Designing a nanobody against an Arcobacteraceae carrier domain

The target is a carrier domain-containing protein from Arcobacteraceae, and the sequence used may be just one domain of it. The binder is a nanobody (VHH), numbered sequentially along its chain rather than by an antibody scheme.

Target sequence: MSEIIETINRILVEENAKPLKNENDLLIDSELDSFGYAILWIELNEEYKCFPVEYVNEIDYETYKLKDLIERIQNAS

Starting nanobody: QVQLQESGGGSVQAGGSLTLSCAASGYTISNYIMGWFRQAPGKENEGVAAISRSGDLPTYADSVKGRFTISRDNAKDTVYLRMNSLKPEDTAIYYCASRGRGRYREGGFDYWGQGTQVTVSS

Here is the predicted structure of the unmutated complex.
């Protein structure tokens, strides 16, 4: 499991949500509430600098997977 | 000593606007993610908005998106919540809070203001 997945799951657990195991899991499978998402995006942007408001506002949560999140972070490096 | 103090609450008709302020004293807020929370009578506390340390990423709960705007002025150690298109269901005590920092933080918001009442009547 990559350090990126570990960071994501630490934030999810801190916000009383479920960790995600498989890259094809949907982000909504974590069961974050809307404020939990607010915290997730802030924390990830603070860490990786690749989640500007324009990107976050366009996310389609019905299809957004853990792998999409990981690929965003990897491509920003 | 460290203190967060909210102001700007009050009573307003549905459709109206208010701006809340949160002034910090005794510490520098630029090192902290800041948030606004609210608690209506008989309900659990809910997060409303949060903003990154620099202010470049404001975020919102779904219930307030498009109506509320969080901002910060780090030079004044102040956070704002501009509330437009207010609804009776926005009636609550509103709290400003800072999110814990460093390796000793387990998560969540750990320092809270006293709250300011917002009442929206139909």
């Amino acid at each position: 499991m990559s350090e990126i997945i570990e960071t994501i799951n630490r934030i999810l657990v801190e916000e009383n949500a479920k960790p995600l195991k498989n890259e094809n899991d949907l982000l909504i499978d974590s069961e974050l509430d809307s404020f939990g998402y607010a915290i997730l995006w802030i924390e990830l942007n603070e860490e990786y600098k690749c989640f500007p408001v324009e990107y976050v506002n366009e996310i389609d949560y019905e299809t957004y997977k853990l792998k999409d999140l990981i690929e965003r972070i990897q491509n920003a490096s | 000593q460290v203190q967060l103090q909210e102001s700007g609450g009050g009573s307003v008709q549905a459709g109206g606007s208010l701006t809340l302020s949160c002034a910090a004293s005794g510490y520098t807020i630029s090192n902290y993610i800041m948030g606004w929370f609210r608690q209506a009578p008989g309900k659990e506390n809910e997060g409303v908005a949060a903003i990154s340390r620099s202010g470049d990423l404001p975020t919102y709960a779904d219930s307030v998106k498009g109506r509320f705007t969080i901002s910060r002025d780090n030079a004044k150690d102040t956070v704002y919540l501009r509330m437009n298109s207010l609804k009776p269901e926005d009636t609550a005590i509103y709290y400003c809070a800072s999110r814990g920092r460093g390796r000793y933080r387990e998560g969540g918001f750990d320092y809270w203001g006293q709250g300011t009442q917002v009442t929206v009547s139909s």

The site is mostly helical. It combines hydrophobic target residues, including Phe35, Ala38, Ile39, Trp41 and Ile42, with acidic ones, including Glu14, Glu15, Glu43, Glu46 and Glu47. At the start, the binder's Phe37, Ala50 and Phe109 lie against target Phe35, and its Ile33, Leu57 and Thr59 against target Ile42. Its Arg53 and Arg99 form salt bridges with target glutamates.

Every structure and every effect on binding described here comes from computation, not experiment. Each mutant is made from the current lead, initially the starting nanobody, and compared with it. All replacements are in the binder.

1. Suppose we introduce R53L and R101Y. What happens to binding? Result: Predicted binding increases. In CDR2, Leu53 gives up the arginine's salt bridge to target Glu46 but keeps the packing and backbone hydrogen bond. In CDR3, Arg101 has no stable contact, whereas Tyr101 rests on target Glu46 and hydrogen-bonds to Glu47 and the backbone of both. These new contacts plausibly help, though the replacements are not tested separately. Both carry forward into the current lead.

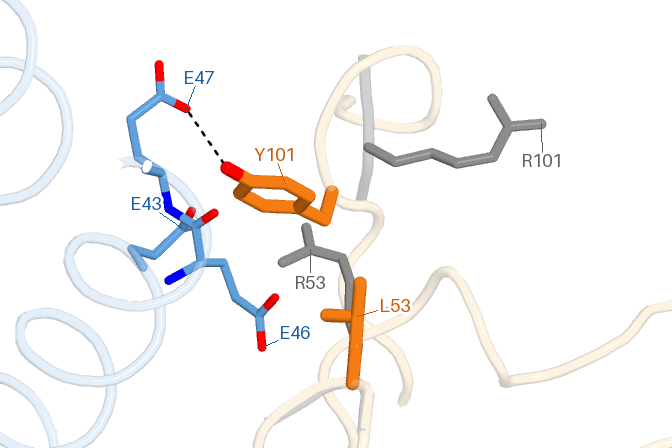
R101Y and R53L near target Glu43, Glu46 and Glu47, with the old binder laid onto the new pose, old side chains in gray, new ones in orange and target residues in blue. Here and below, any dashes link polar atoms that lie close in one sampled model; the discussion ignores those that don't recur across predictions.

2. If we make L53D, do we lose affinity? Result: Yes, predicted affinity falls sharply. Leu53 sits against target Glu46, and with aspartate there the complex cannot be modelled reliably. Repulsion between neighboring carboxylates is a likely cause, since both neutral leucine and positive arginine can occupy this spot. Leu53 stays.

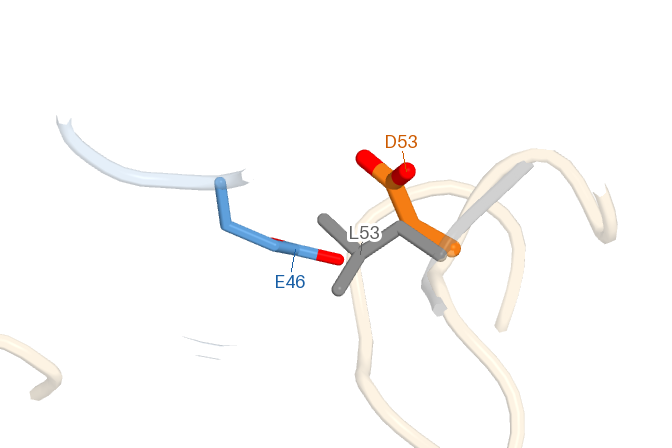
L53D beside target Glu46.

3. Is the interaction likely to be reinforced by R105S? Result: No, it is predicted to be undermined. Arg105 in CDR3 forms salt bridges with target Glu14 and Glu43, while short, neutral serine makes no lasting contact. Those bridges appear to outweigh any cost of lying against the target's like-charged Arg10. Arg105 stays.

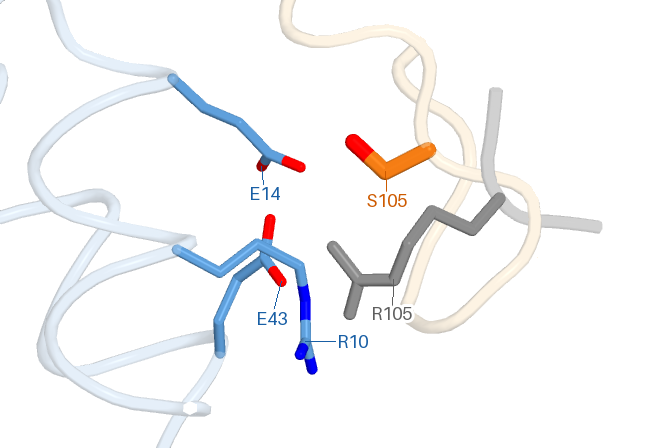
R105S with target Arg10, Glu14 and Glu43.

4. Does I33Y damage binding to the target? Result: It does; modelled binding suffers badly. Ile33 in CDR1 nestles against target Ile42 and Glu43, and the tyrosine mutant has no dependable docked position. A space that suits a compact, branched side chain may be too tight for an aromatic ring. Ile33 stays.

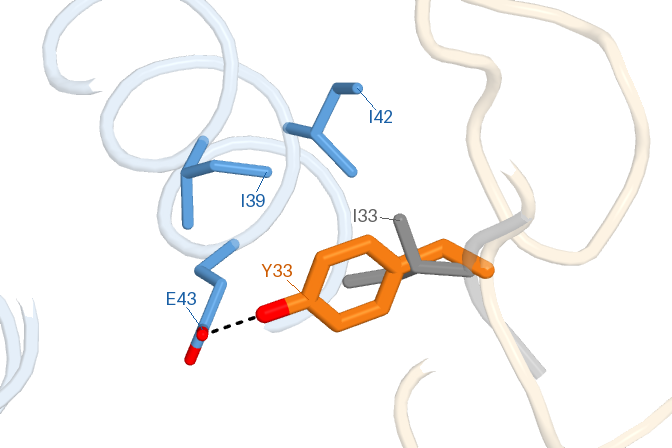
I33Y with target Ile39, Ile42 and Glu43.

5. What happens to binding with L53A and R99H? Result: Predicted binding decreases steeply, and the mutant cannot be placed with confidence. Arg99 in CDR3 bridges to target Glu14, Glu15 and Glu43 and leans on Ile39. Histidine is shorter and mostly uncharged, while alanine offers target Glu46 less surface than leucine does. Either loss could matter, and neither replacement is kept.

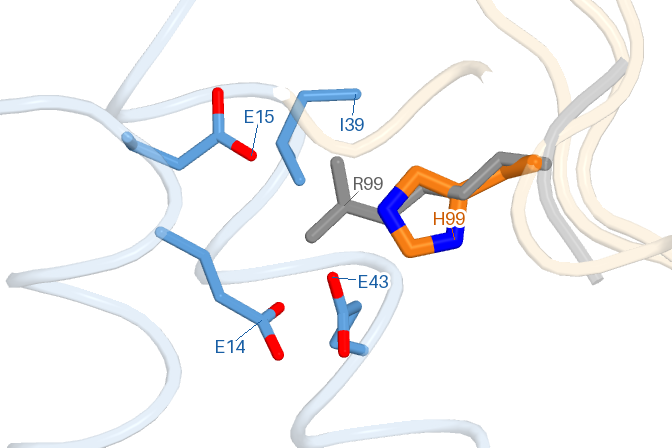
R99H with target Glu14, Glu15, Ile39 and Glu43.

6. Do we lose affinity by combining R99H and R105S? Result: Yes, computed affinity drops heavily, with no convincing bound arrangement. The pair removes both arginines that bridge to target Glu14 and Glu43. R105S alone is less damaging, which suggests that losing Arg99 adds substantially to the harm. The current lead is unchanged.

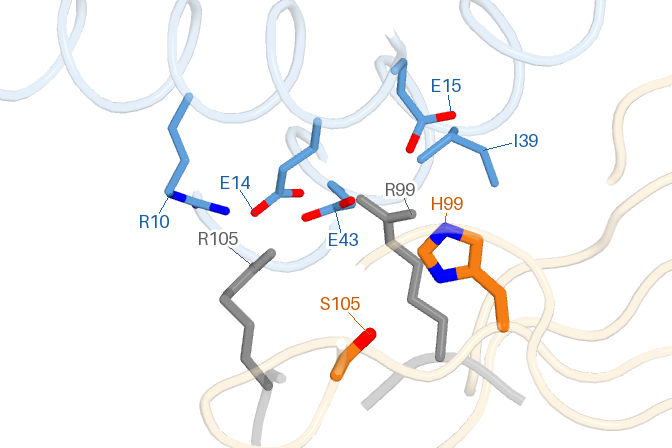
R99H and R105S with target Arg10, Glu14, Glu15, Ile39 and Glu43.

7. Are I51L and R99T likely to reinforce the interaction? Result: No, they are predicted to undermine it severely, leaving the binding geometry uncertain. Ile51 in CDR2 only grazes target Ile42, and leucine is a conservative substitute. Threonine lacks the reach and charge that Arg99 brings to the target's glutamates, making it the likelier culprit, though it is not isolated. Both are dropped.

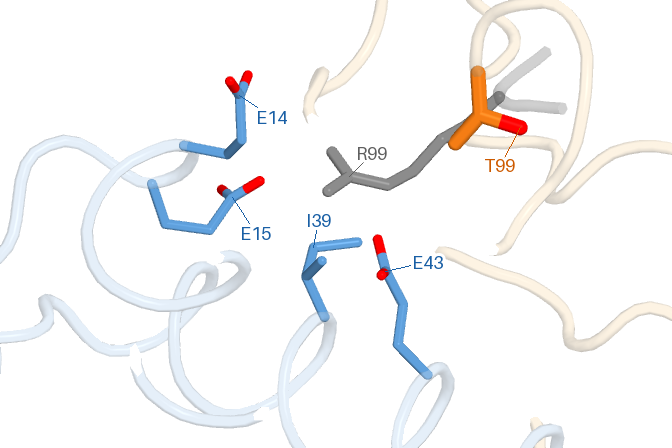
R99T with target Glu14, Glu15, Ile39 and Glu43.

8. Is binding damaged by I33R together with T59R? Result: It is; predicted binding suffers greatly, and no trustworthy complex emerges. Ile33 and CDR2's Thr59 both touch target Ile42, with Thr59 also meeting Ala38. Long, charged side chains probably fit this hydrophobic patch poorly, despite the acidic residues nearby. Neither is kept.

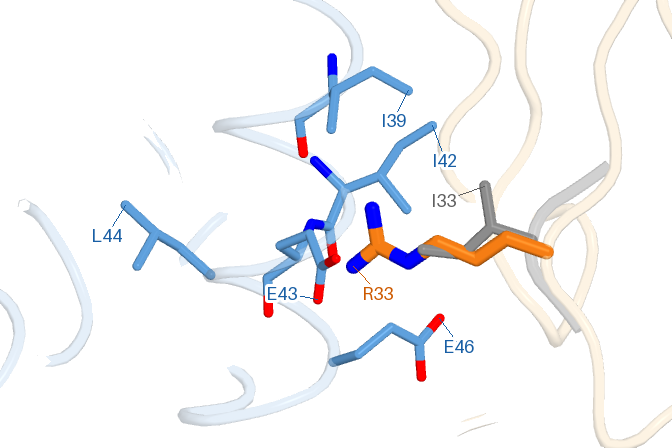
I33R near target Ile39, Ile42, Glu43, Leu44 and Glu46, with the mutant laid onto the earlier design's pose.

9. Suppose we introduce Y101R and F109Y. How does binding respond? Result: Modelled binding decreases by a wide margin. Arg101 still touches target Glu46 but loses the tyrosine's hydrogen bonds to Glu46 and Glu47. In CDR3, Phe109 packs against target Phe35 and Ile39, which Tyr109 merely brushes, perhaps because its hydroxyl suits that nonpolar surface poorly. Both positions lose contacts, so the blame cannot be divided. The current lead stands.

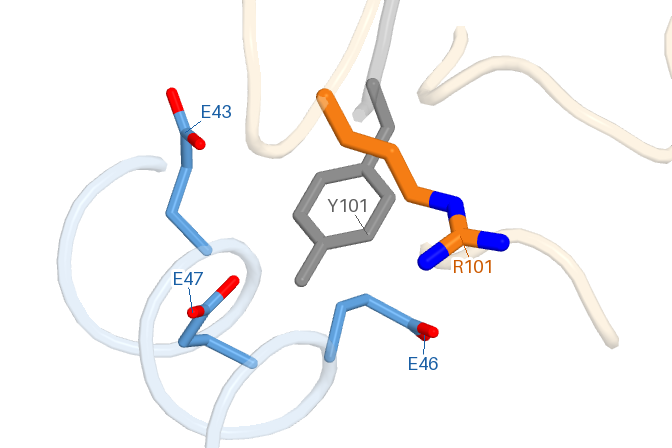
Y101R with target Glu43, Glu46 and Glu47.

10. If we make I33R alone, do we lose affinity? Result: Yes, predicted affinity falls sharply. Isoleucine's packing against target Ile42 and Glu43 gives way to no reliable pose, so T59R is not needed to explain mutant 8. Arginine and tyrosine differ in charge but are both larger than isoleucine, which points to limited room. Ile33 stays.

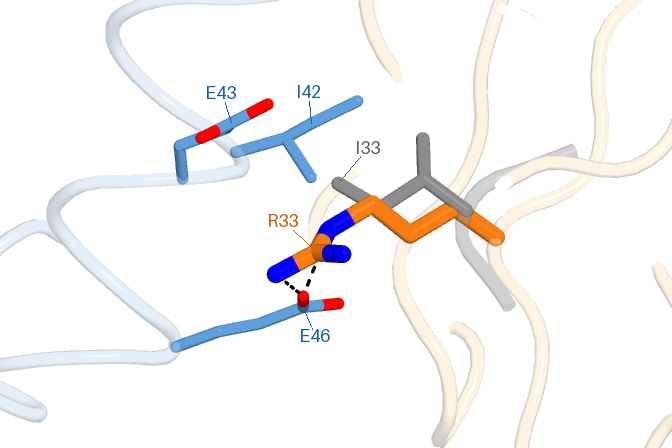
I33R with target Ile42, Glu43 and Glu46.

11. Is the interaction likely to be reinforced by I33W and R99F? Result: No, it is expected to be badly undermined, and the mutant does not dock convincingly. Tryptophan brings still more bulk next to target Ile42. Phenylalanine might cover target Ile39 but cannot replace Arg99's salt bridges. Either could account for the loss, and both are discarded.

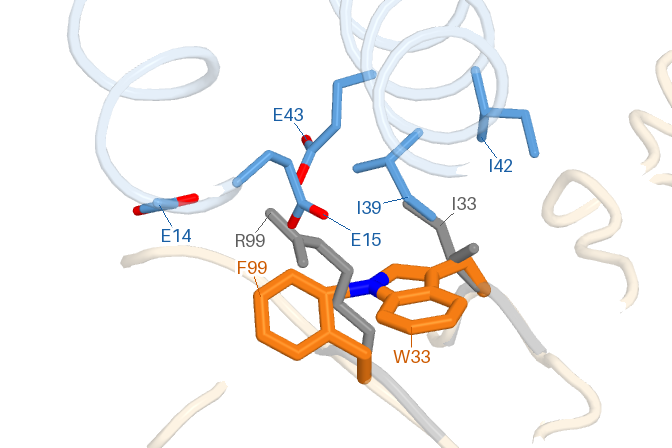
R99F and I33W near target Glu14, Glu15, Ile39, Ile42 and Glu43, with the mutant laid onto the earlier design's pose.

12. Does S52G damage binding to the target? Result: It doesn't; predicted binding improves. Serine and glycine at this CDR2 position both make only glancing contact with target Ile42 and Glu46. Elsewhere, binder Asp56 gains a hydrogen bond to target Asn45, while binder Asp62 loses its hold on target Ser34. Glycine may let the loop settle differently, but the contacts give no clear explanation. S52G joins the current lead.

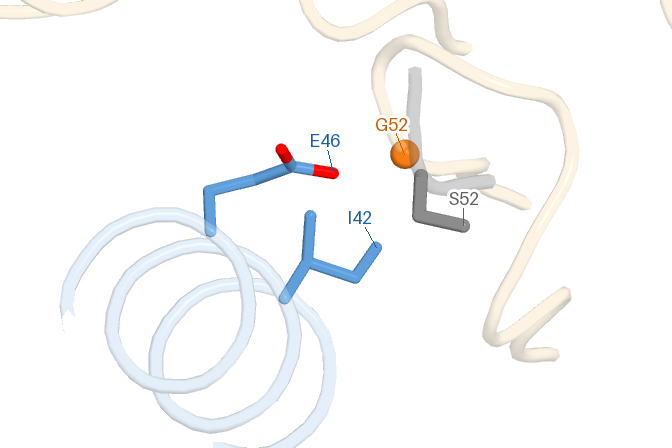
S52G with target Ile42 and Glu46.

13. What happens to binding if we introduce L53R and G107R? Result: Predicted binding decreases steeply. Arg53 regains its salt bridge to target Glu46 but lies near the like-charged target Lys49. In CDR3, Arg107 only skims target Glu14, as glycine does. Binder Tyr101 also loses its hydrogen bond to the side chain of target Glu47, and binder Arg105 leaves target Arg10. Either replacement could be responsible, and neither is kept.

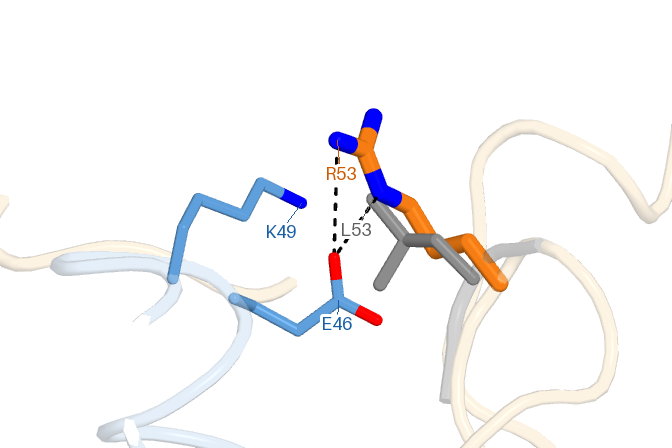
L53R with target Glu46 and Lys49.

14. Do we lose affinity with T28S and G107R? Result: Yes, computed affinity drops heavily. Position 28 in CDR1 stays clear of the target with either residue, and Arg107 loses glycine's faint contact with target Glu14. Binder Arg105 even gains a salt bridge to target Glu43, so the contacts do not explain the drop. G107R is the shared suspect with mutant 13, perhaps because the loop needs glycine's flexibility. The current lead stands.

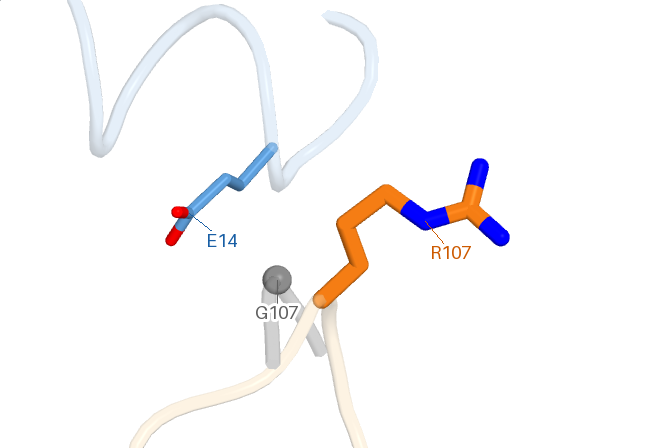
G107R with target Glu14.

15. Are R105G and G107R likely to reinforce the interaction? Result: No, they are predicted to undermine it severely. Gly105 gives up the salt bridge to target Glu14 and the packing against Arg10. Arg107 hardly meets Glu14, so shifting the charge along the loop does not recover the bridge. Both replacements are dropped.

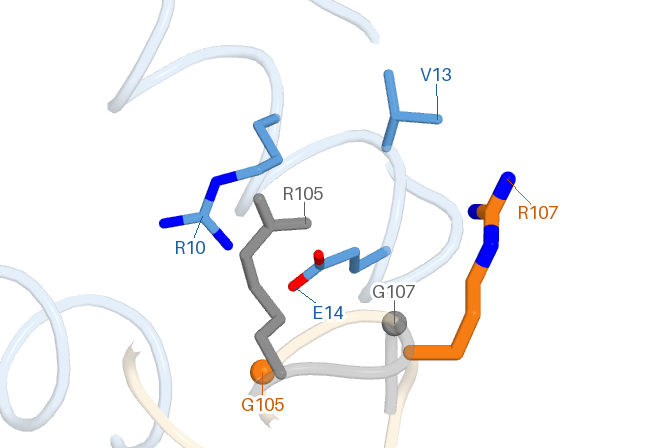
R105G and G107R with target Arg10, Val13 and Glu14.

16. Do L53Y and Y101F damage binding? Result: They do; modelled binding suffers badly, with no well-defined complex. Both original residues rest on target Glu46. Phenylalanine lacks the hydroxyl that Tyr101 can offer for hydrogen bonding, and a ring at position 53 may crowd the same area. Their effects cannot be separated, and neither is kept.

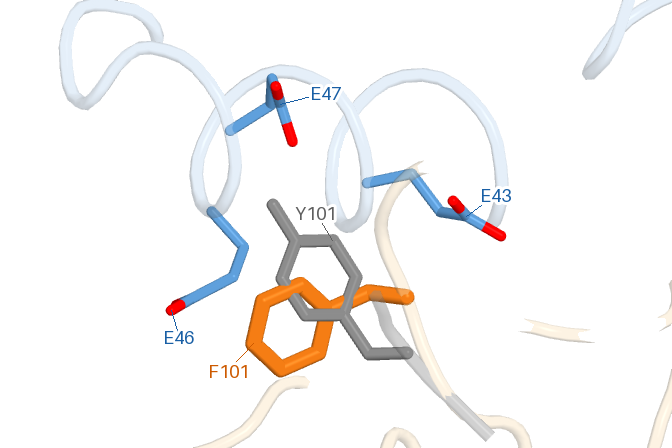
Y101F with target Glu43, Glu46 and Glu47.

17. Suppose we introduce L57Y and T59I. What happens to binding? Result: Predicted binding increases. In CDR2, Tyr57 keeps leucine's contacts with target Trp41, Ile42, Asn45 and Val53, extends to the loop residues Phe51 and Pro52, and hydrogen-bonds to the Phe51 backbone. Ile59 meets target Ala38 and Ile42 as threonine does, but with a wholly nonpolar side chain. Binder Asp56 loses its hydrogen bond to target Asn45, yet also escapes the like charge of Glu46. Both replacements enter the current lead.

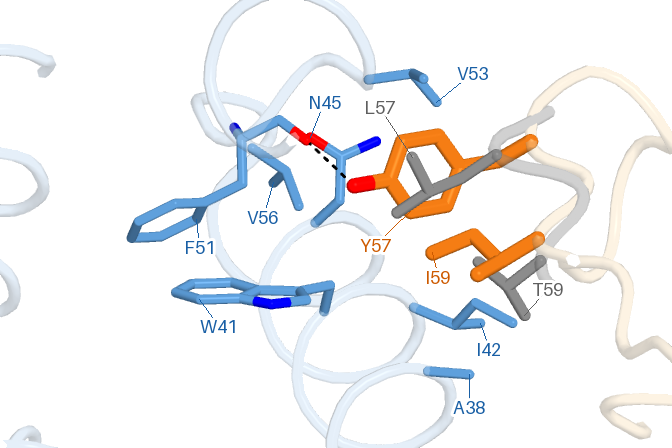
L57Y and T59I with target Ala38, Trp41, Ile42, Asn45, Phe51, Val53 and Val56.

18. If we make I59T, do we lose affinity? Result: Yes, predicted affinity falls. Threonine touches the same target residues, Ala38 and Ile42, but its hydroxyl probably suits them less well than isoleucine's hydrocarbon. Binder Asp56 also returns close to target Glu46. This reversal shows that Ile59 contributes in its own right when Tyr57 is present, and Ile59 stays.

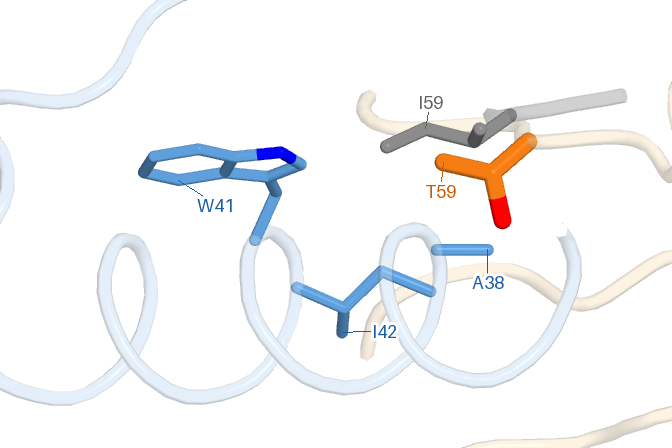
I59T with target Ala38, Trp41 and Ile42.

The best design overall is mutant 17, carrying S52G, R53L, L57Y, T59I and R101Y. It is predicted to bind far better than the starting nanobody, and its interface is modelled with confidence.

Final nanobody: QVQLQESGGGSVQAGGSLTLSCAASGYTISNYIMGWFRQAPGKENEGVAAIGLSGDYPIYADSVKGRFTISRDNAKDTVYLRMNSLKPEDTAIYYCASRGYGRYREGGFDYWGQGTQVTVSS

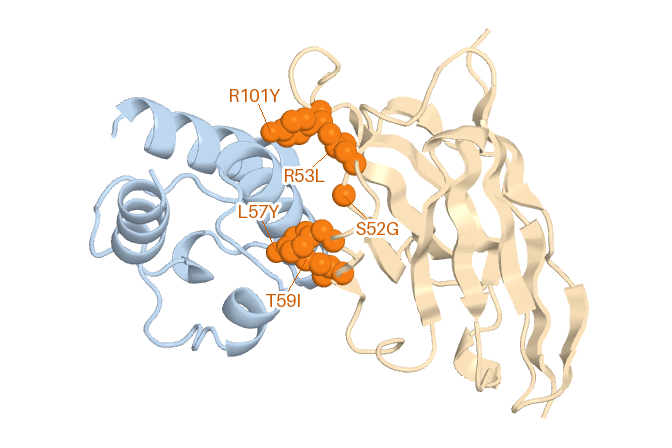
The whole final complex, with the target in pale blue, the binder in pale orange and side chains that differ from the start as orange spheres.

What does this target want from a binder? On its hydrophobic patch, the predictions favor closely fitting nonpolar side chains: binder Ile33 and Ile59 against target Ile42, with Phe109 on target Ile39. Binder Phe37 and Ala50 cover target Phe35, though neither is varied. Around the patch they favor tyrosines that both pack and hydrogen-bond, Tyr57 at the target's Phe51 loop and Tyr101 at its Glu46 and Glu47, although each is only tested alongside another replacement.

For the target's Glu14, Glu15 and Glu43 cluster, the predictions favor long, positive side chains at binder positions 99 and 105, with only Arg105 tested alone. They also favor leucine at binder position 53 and glycine at 52 and 107. They argue against larger residues at 33, aspartate at 53 and a return to threonine at 59. Extra positive charge is no general remedy on this acidic surface: every mutant that adds arginine at 33 or 107 is predicted to bind far worse.